# Interface mutations in a minibinder against a Streptomycetaceae deaminase

The target is a deaminase from Streptomycetaceae.

Target sequence: MPHTVSTLLVDRTVYTQSNVLGEGDPELHSAVQEFLDGLPPYQREPFAARCAETGLISDVLHRLDEQRGDGGEITLDEARPHFAESWISSIAVRPDDEQEHGKPVAPCRSCAALLAELGVEVVEVGQR

Starting binder sequence: SLEDLIRAVAKALEIVEIMLKKGGIKPDKDEIEEIFEETVKEYVEVYKEYYGLDDDEADELKDEVYDEAKDDLEDFYKRLN

The two are predicted to dock like this:
């Protein structure tokens, strides 16, 4: 998997995270994992759990759980209002490839589905 | 190289500026500094893995990026405020 760094603005806070490149899948918030597992085959990407977008969303949901402090796990429906007026963008990190280094990276179809479910807007860079 | 890392960080901050403007957010100096430090940290971590740097090399790279970009941070701040 190529390196990507994503930036998420949610609830007036900026988060930054890179994708997961090591062995094993990261431990995602149950709501994220269940959403990904429930996607139809045409929207499933085998690497979705490792995407920076997925990890960023998972981290925000974990923080919402901590803020609530009730020992439960927030659902995507419960979380959706927190993502009102949120934006995400991803950049390729390819130091040896001048053409690709620093280029915007569109979310994969699994991450795109997750972002759409929460209402997160993908920031479009350059239309020319 | 240090140059391509600085360019990537600058691009990331440009995107953050676009997002903050879309959200109507005018961050204070402490918020700008935090955003910058977190961005540099993440990009240096990717470079650390990409080039196989040890912790000392990665820390040095982080300091170099910070020193090179410090004046740009002031301009970034003024563009948002």
């Amino acid at each position: 998997m190529p390196h990507t760094v994503s930036t998420l603005l949610v609830d007036r806070t900026v988060y930054t995270q890179s994708n997961v490149l090591g062995e094993g899948d990261p431990e995602l918030h149950s709501a994220v994992q269940e959403f990904l597992d429930g996607l139809p085959p045409y929207q499933r990407e085998p690497f979705a759990a490792r995407c920076a977008e997925t990890g960023l969303i998972s981290d925000v949901l974990h923080r919402l759980d901590e803020q609530r402090g009730d020992g439960g796990e927030i659902t995507l429906d419960e979380a959706r209002p927190h993502f009102a007026e949120s934006w995400i963008s991803s950049i390729a990190v390819r130091p040896d490839d001048e053409q690709e280094h620093g280029k915007p990276v569109a979310p994969c179809r699994s991450c795109a589905a997750l972002l759409a479910e929460l209402g997160v807007e993908v920031v479009e860079v350059g239309q020319r | 190289s240090l140059e391509d890392l600085i360019r990537a960080v600058a691009k990331a901050l440009e995107i953050v500026e676009i997002m903050l403007k879309k959200g109507g957010i005018k961050p204070d100096k402490d918020e700008i500094e935090e955003i910058f430090e977190e961005t540099v940290k993440e990009y240096v971590e990717v470079y650390k893995e990409y080039y196989g740097l040890d912790d000392d090399e990665a820390d040095e790279l982080k300091d170099e990026v910070y020193d090179e970009a410090k004046d740009d941070l002031e301009d970034f701040y003024k563009r948002l405020n």

All structures and binding effects described here are computational predictions, not measurements.

## 1. p.Ile18Leu/p.Tyr51Gln

The starting binder is the first template. Its Ile18 (helix 1) grazes target Val123, and its Tyr51 (helix 2) rests on target Pro95. For this variant, the interface is predicted to bind worse, so the template stays. Binder Leu18 sits more fully against Val123, but binder Gln51 finds no stable partner. Losing the ring against the proline may outweigh the added contact.

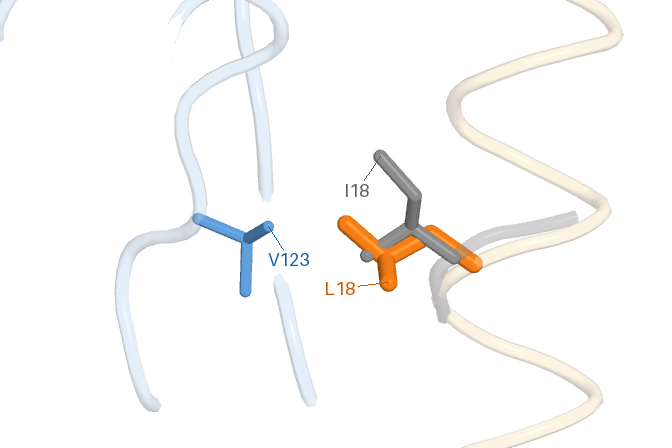
The p.Ile18Leu mutation beside target Val123, with the old side chain in gray, the new one in orange and the target residue in blue. Only one of the repeated predictions is pictured each time, with dashes for its possible hydrogen bonds; the text counts only contacts that most of the models share.

## 2. p.Tyr43Arg/p.Tyr50Gln

On binder helix 2, Tyr43 covers target Val5 and Val93, while Tyr50 contacts target Pro95 and hydrogen-bonds to target Asp96. The mutations severely compromise predicted affinity and are dropped. Binder Arg43 hydrogen-bonds to target Ser18 but leaves Val5, and binder Gln50 only brushes target His3. A charge among valines is probably costly, although the two effects cannot be separated.

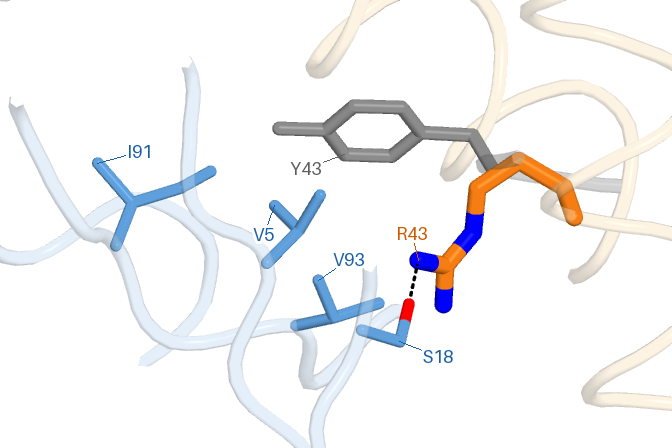
The p.Tyr43Arg site with target Val5, Ser18, Ile91 and Val93.

## 3. p.Glu49Tyr/p.Tyr50Ser

Binder Glu49, on helix 2, touches target His3, and its neighbor Tyr50 engages target Pro95 and Asp96. Following these mutations, the binder is expected to bind about as tightly as the template, which is retained. Binder Ser50 makes only glancing contacts, whereas binder Tyr49 lies against target His3 and Leu21 and hydrogen-bonds to the Leu21 backbone. The new tyrosine may compensate for the one removed.

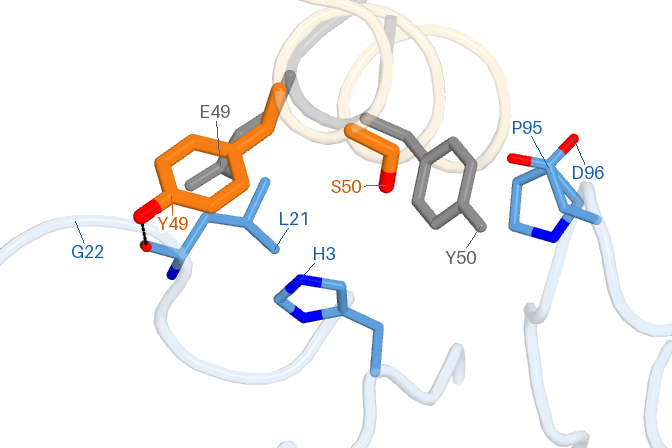
The p.Glu49Tyr/p.Tyr50Ser pair with target His3, Leu21, Pro95 and Asp96.

## 4. p.Leu20Ile/p.Tyr43Lys

Binder Leu20 (helix 1) meets target Leu9, and binder Tyr43 covers target Val5 and Val93. The variant is predicted to bind far less avidly than the template and is discarded. It cannot be placed reliably on the target, so its contacts are unknown. As in variant 2, a positive charge replaces the ring over a nonpolar patch, making position 43 the likelier cause.

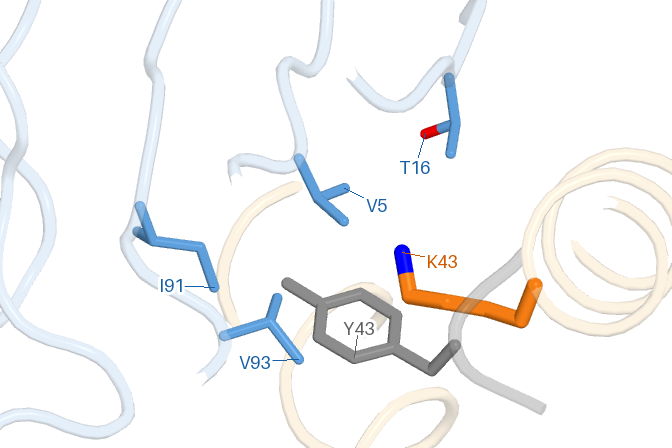
The p.Tyr43Lys site with target Val5, Thr16, Ile91 and Val93.

## 5. p.Glu49Pro/p.Tyr50Arg

Binder Glu49 contacts target His3, and binder Tyr50 contacts target Pro95 and Asp96. As a result of these mutations, computed affinity decreases, and the template stands. Binder Pro49 makes no lasting contact, binder Arg50 keeps only Pro95, and binder Tyr47 loses target Val93 and His101. Proline lacks the backbone hydrogen that a helix relies on and may distort this stretch.

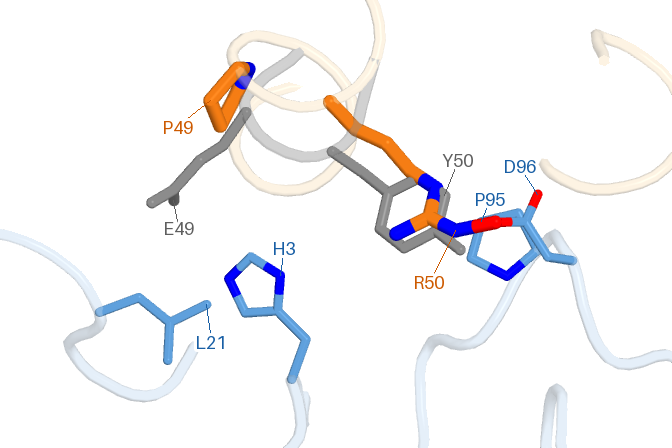
The p.Glu49Pro/p.Tyr50Arg pair with target His3, Leu21, Pro95 and Asp96.

## 6. p.Asp4Ser/p.Glu42Gln

Binder Asp4, early in helix 1, touches target His101 and forms a backbone hydrogen bond with it. Binder Glu42 (helix 2) lies along target Thr16 and Gln17 and hydrogen-bonds to target Ser18. For this variant, the modelled interface binds better, and it becomes the template.

Binder Ser4 keeps the His101 bond and now touches target Asp97, which also forms a salt bridge with binder Arg7. Binder Gln42 retains the packing and the bond to the Ser18 backbone, but not that to its side chain. Binder Tyr50 trades its bond with target Asp96 for one with the backbone of target His3. Removing negative charge, particularly near the target's acidic loop, may ease repulsion, but neither mutation is tested alone.

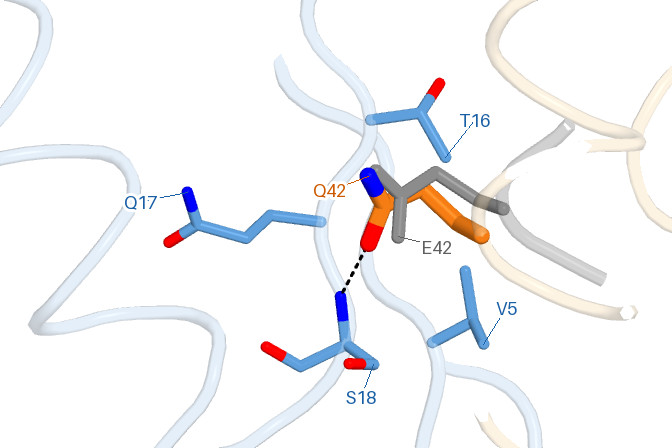
The p.Glu42Gln site with target Val5, Thr16, Gln17 and Ser18.

## 7. p.Met19Val/p.Ile35Tyr

Binder Met19 (helix 1) nestles among target strand residues Thr7, Leu9, Trp87, Ile88 and Ser89, and binder Ile35 (helix 2) touches target Val14. The mutations greatly compromise predicted affinity and are not kept. Binder Tyr35 still meets Val14, but binder Val19 reaches only Leu9. The short, branched valine probably leaves empty a hollow that flexible methionine fills.

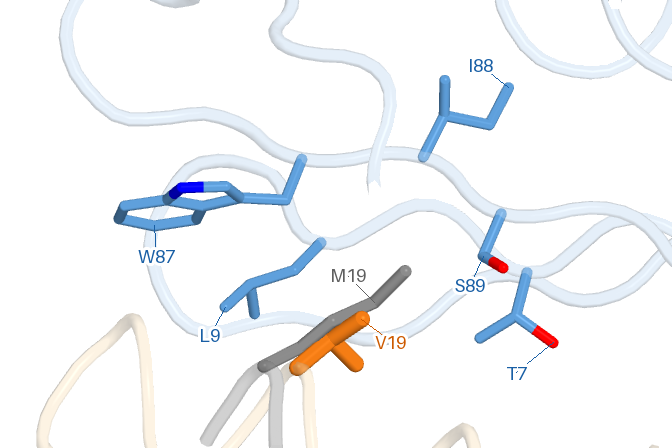
The p.Met19Val site with target Thr7, Leu9, Trp87, Ile88 and Ser89.

## 8. p.Ala8Asn/p.Lys22Glu

On binder helix 1, Ala8 scarcely reaches target His101, and Lys22 lies against target Trp87 and Val123. Following these mutations, the binder is expected to bind less tightly, so the template stays. Binder Asn8 gains a hydrogen bond to His101, while binder Glu22 keeps only Trp87. Glutamate may be unwelcome near target Glu121, and the new bond may not repay the cost of stripping water from asparagine.

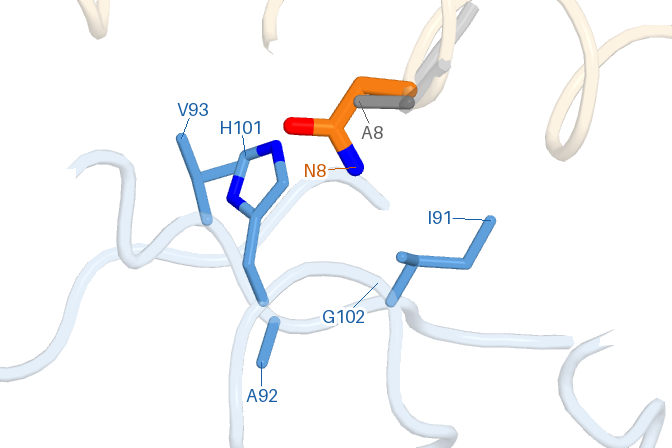
The p.Ala8Asn site with target Ile91, Val93, His101 and Gly102.

## 9. p.Ile18Met/p.Leu20Glu

Binder Ile18 lightly touches target Val123 and Gln127, and binder Leu20 skims target Leu9 and Val14. The variant is predicted to bind far less avidly than the template and is dropped. The binder shifts on the target, with its Met18 against target Trp87 and its Glu20 lacking a stable contact. A carboxylate facing nonpolar strand residues could drive this displacement.

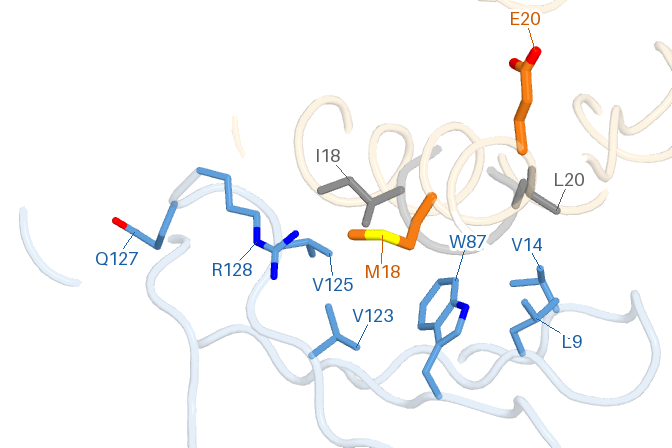
The p.Ile18Met/p.Leu20Glu pair with target Leu9, Val14, Trp87, Val123 and Gln127.

## 10. p.Val16Ser/p.Tyr51Phe

Binder Val16 (helix 1) contacts target Val14, while binder Tyr51 rests on target Pro95 and hydrogen-bonds to the backbone of target Asp96. With these mutations, computed affinity roughly holds, and the template is unchanged. Binder Ser16 only grazes the target, and binder Phe51 keeps Pro95 without the bond. New packing elsewhere, including binder Leu20 on target Val14, may offset these losses.

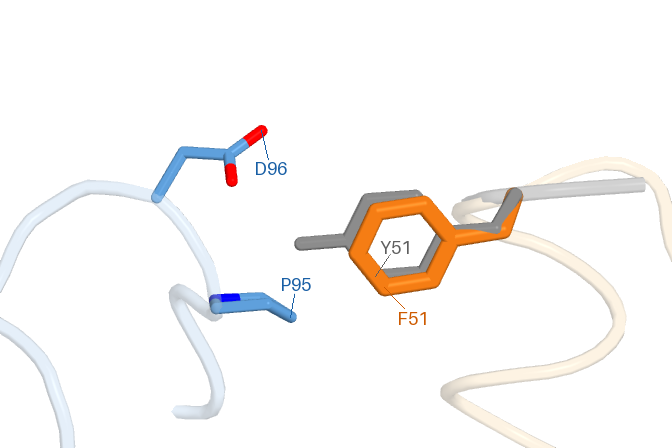
The p.Tyr51Phe site with target Pro95 and Asp96.

## 11. p.Lys22Thr/p.Tyr50Val

Binder Lys22 contacts target Trp87 and Val123. Binder Tyr50 fits among target His3, Val93, Arg94 and Pro95, hydrogen-bonding to the backbones of the first two. For this variant, the interface is predicted to bind worse, and neither mutation is kept. Binder Thr22 retains only Trp87, and binder Val50 only His3 and Pro95. Both side chains probably lack reach, and valine cannot replace the tyrosine's hydrogen bonds.

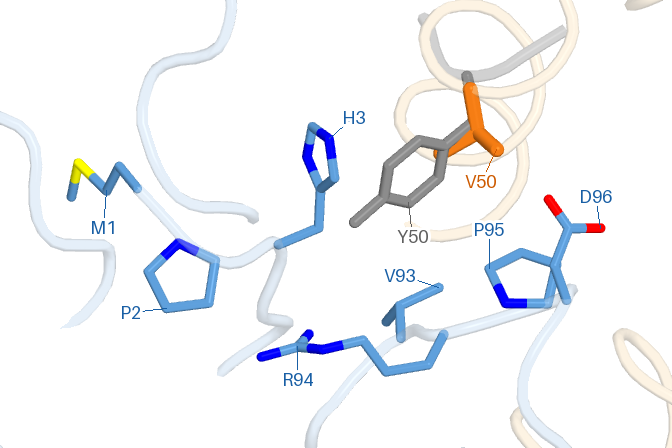
The p.Tyr50Val site with target His3, Val93, Arg94 and Pro95.

## 12. p.Ile25Asp/p.Gln42Thr

Binder Ile25, in the loop after helix 1, touches target Leu9 and Arg12. Binder Gln42 lies along target Thr16 and Gln17 and bonds to the backbone of target Ser18. The mutations essentially spare predicted affinity but are not adopted. Binder Asp25 exchanges Leu9 for a salt bridge with Arg12, and binder Thr42 exchanges the Ser18 bond for contact with target Val5. Gains and losses appear to balance.

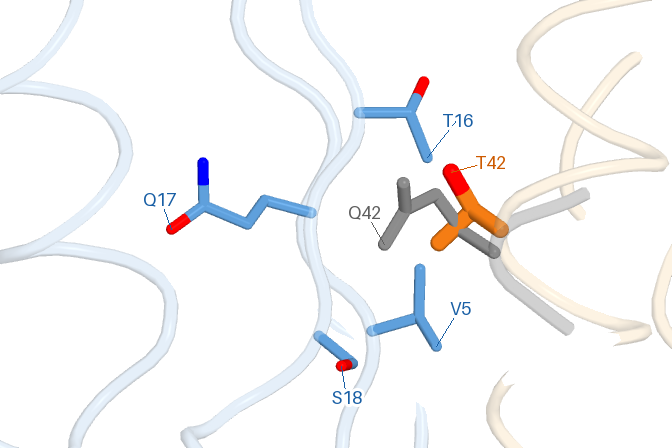
The p.Gln42Thr site with target Val5, Thr16, Gln17 and Ser18.

## 13. p.Ile25Val/p.Tyr50Trp

Binder Ile25 spans target Leu9 and Arg12, and binder Tyr50 bonds to the target backbone at His3 and Val93. Following these mutations, the binder is expected to bind less tightly, and the template stands. Binder Val25 no longer reaches Leu9. Binder Trp50 hydrogen-bonds to target Asp96 instead of the backbone, suggesting that a larger ring does not reproduce the tyrosine's fit. Either change could be responsible.

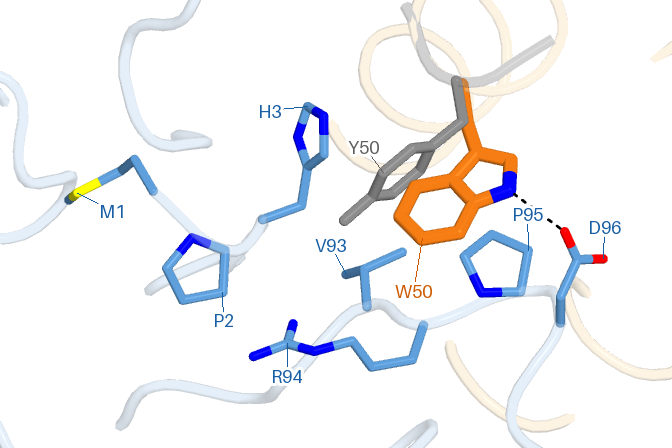
The p.Tyr50Trp site with target His3, Val93, Arg94, Pro95 and Asp96.

## 14. p.Ile35Leu/p.Val46Ser

On binder helix 2, Ile35 touches target Val14, and Val46 touches target His3 and Val93. The variant is predicted to bind less avidly than the template and is set aside. Binder Leu35 preserves the Val14 contact, whereas binder Ser46 loses His3. A small polar side chain probably covers this surface less well, although the leucine may also contribute.

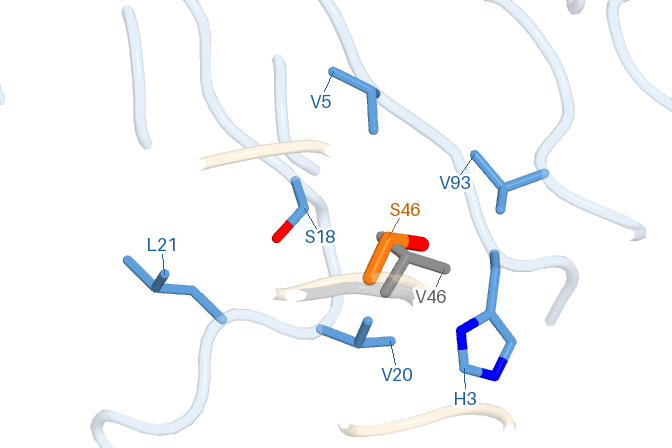
The p.Val46Ser site with target His3, Val5, Leu21 and Val93.

## 15. p.Ala8Lys/p.Ile25Tyr

Binder Ala8 just brushes target His101, and binder Ile25 contacts target Leu9 and Arg12. As a result of these mutations, computed affinity decreases sharply, so the template stays. Binder Lys8 presses against His101, whose backbone hydrogen bond with binder Ser4 disappears, and binder Tyr25 keeps only Arg12. Together with variant 8, this suggests limited room at position 8, though neither variant isolates it.

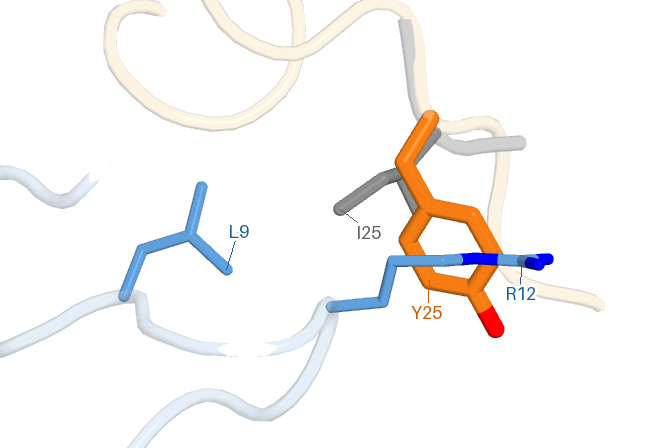
The p.Ile25Tyr site with target Leu9 and Arg12.

## 16. p.Ile25Asp/p.Tyr51Phe

Binder Ile25 meets target Leu9 and Arg12, and binder Tyr51 engages target Pro95 and the backbone of target Asp96. For this variant, the modelled interface binds far worse, and the pair is discarded. Binder Asp25 touches Arg12, but the salt bridge forms with binder Glu31 instead. Binder Phe51 keeps only Pro95.

Each mutation is tolerated with another partner in variant 10 or 12, and the contacts do not explain so large a drop. Tolerance in one combination need not carry over to another.

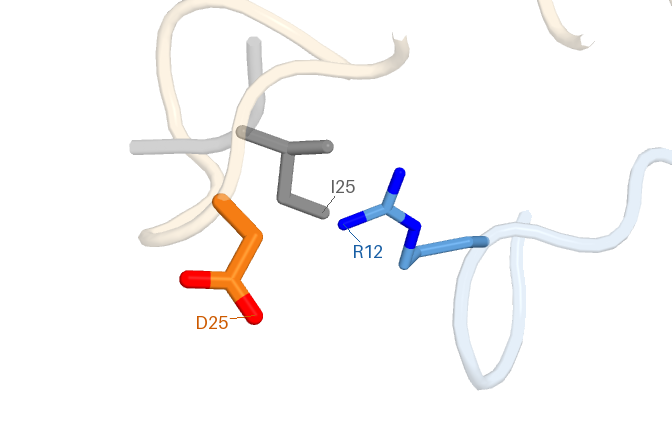
The p.Ile25Asp site with target Arg12, with the old binder superimposed on the new pose.

## 17. p.Ile25Trp/p.Tyr51Ile

The same binder positions change: Ile25, against target Leu9 and Arg12, and Tyr51, against target Pro95 and Asp96. The mutations compromise predicted affinity and are dropped. Binder Trp25 maintains both partners, but binder Ile51 has no persistent contact. As in variant 1, the likelier cause is the missing aromatic ring at position 51.

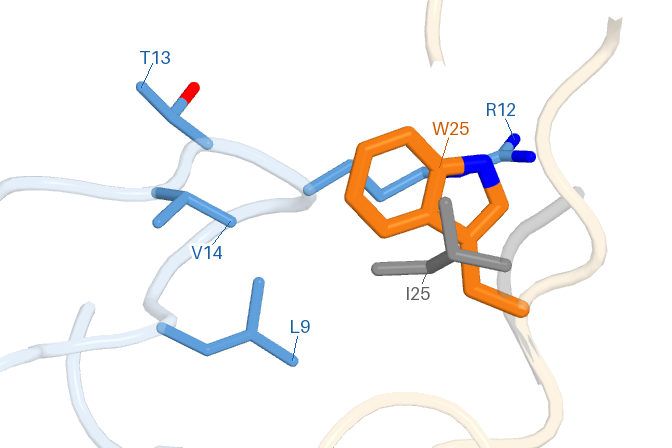
The p.Ile25Trp site with target Leu9, Arg12, Thr13 and Val14.

## 18. p.Ile15Leu/p.Ile18Val

On binder helix 1, Ile15 lies on target Ser89, Ile91 and Val125, and Ile18 grazes target Val123 and Gln127. Following these mutations, the binder is expected to bind more tightly, and both are carried forward. Binder Leu15 keeps Ser89 and Ile91 and meets target Glu124 in place of Val125. Binder Val18 and Met19 settle against Val123, binder Val16 against target Thr7, and binder Leu20 against target Leu9. Together, these modest changes of shape seem to seat the helix better on the target's strands.

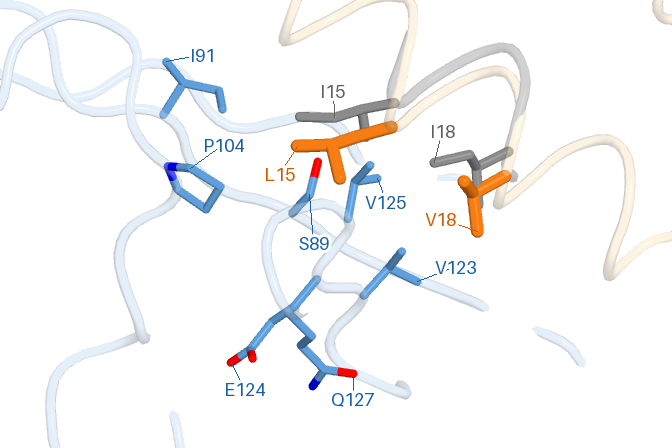
The p.Ile15Leu/p.Ile18Val pair with target Ser89, Ile91, Val123, Glu124 and Val125.

## Final design and target preferences

The best design by prediction carries p.Asp4Ser/p.Ile15Leu/p.Ile18Val/p.Glu42Gln. Its interface is modelled with confidence, and it is expected to bind better than the starting binder.

Final binder sequence: SLESLIRAVAKALELVEVMLKKGGIKPDKDEIEEIFEETVKQYVEVYKEYYGLDDDEADELKDEVYDEAKDDLEDFYKRLN

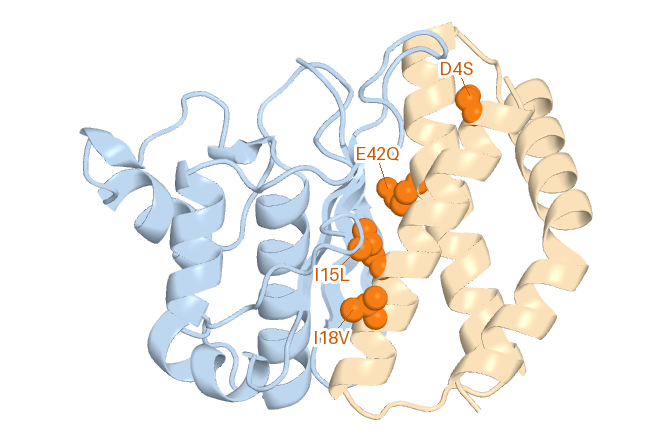
The final complex, with the target in pale blue, the binder in pale orange and side chains that differ from the start as orange spheres.

Because every variant pairs two mutations, preferences at single positions are inferences. On binder helix 1, the predictions favor nonpolar side chains fitted to the target's strands: Leu15 with Val18, a long Met19 reaching between target Leu9 and Trp87, and Leu20 beside target Leu9. They also favor a small binder Ala8 and a positive binder Lys22, which pairs with target Glu121 in the final model.

On binder helix 2, they favor Tyr43 and Val46 over target Val93, where the untested binder Tyr47 also sits. Tyrosine suits binder position 50, bonding to the target backbone, and an aromatic ring suits position 51. Neutral Ser4 and Gln42 in the binder are jointly preferred to the original acids, and Ile25 remains the safest choice in its loop.

The predictions disfavor charge at binder positions 20 and 43, a short side chain at 19, bulk at 8, serine at 46 and proline at 49. Individual polar contacts are a poor guide: the salt bridge from binder Arg7 to target Asp97 appears with one improvement and vanishes with the other. Overall, the predictions favor closely fitted nonpolar packing on the target's strands, with tyrosines engaging the adjoining loops.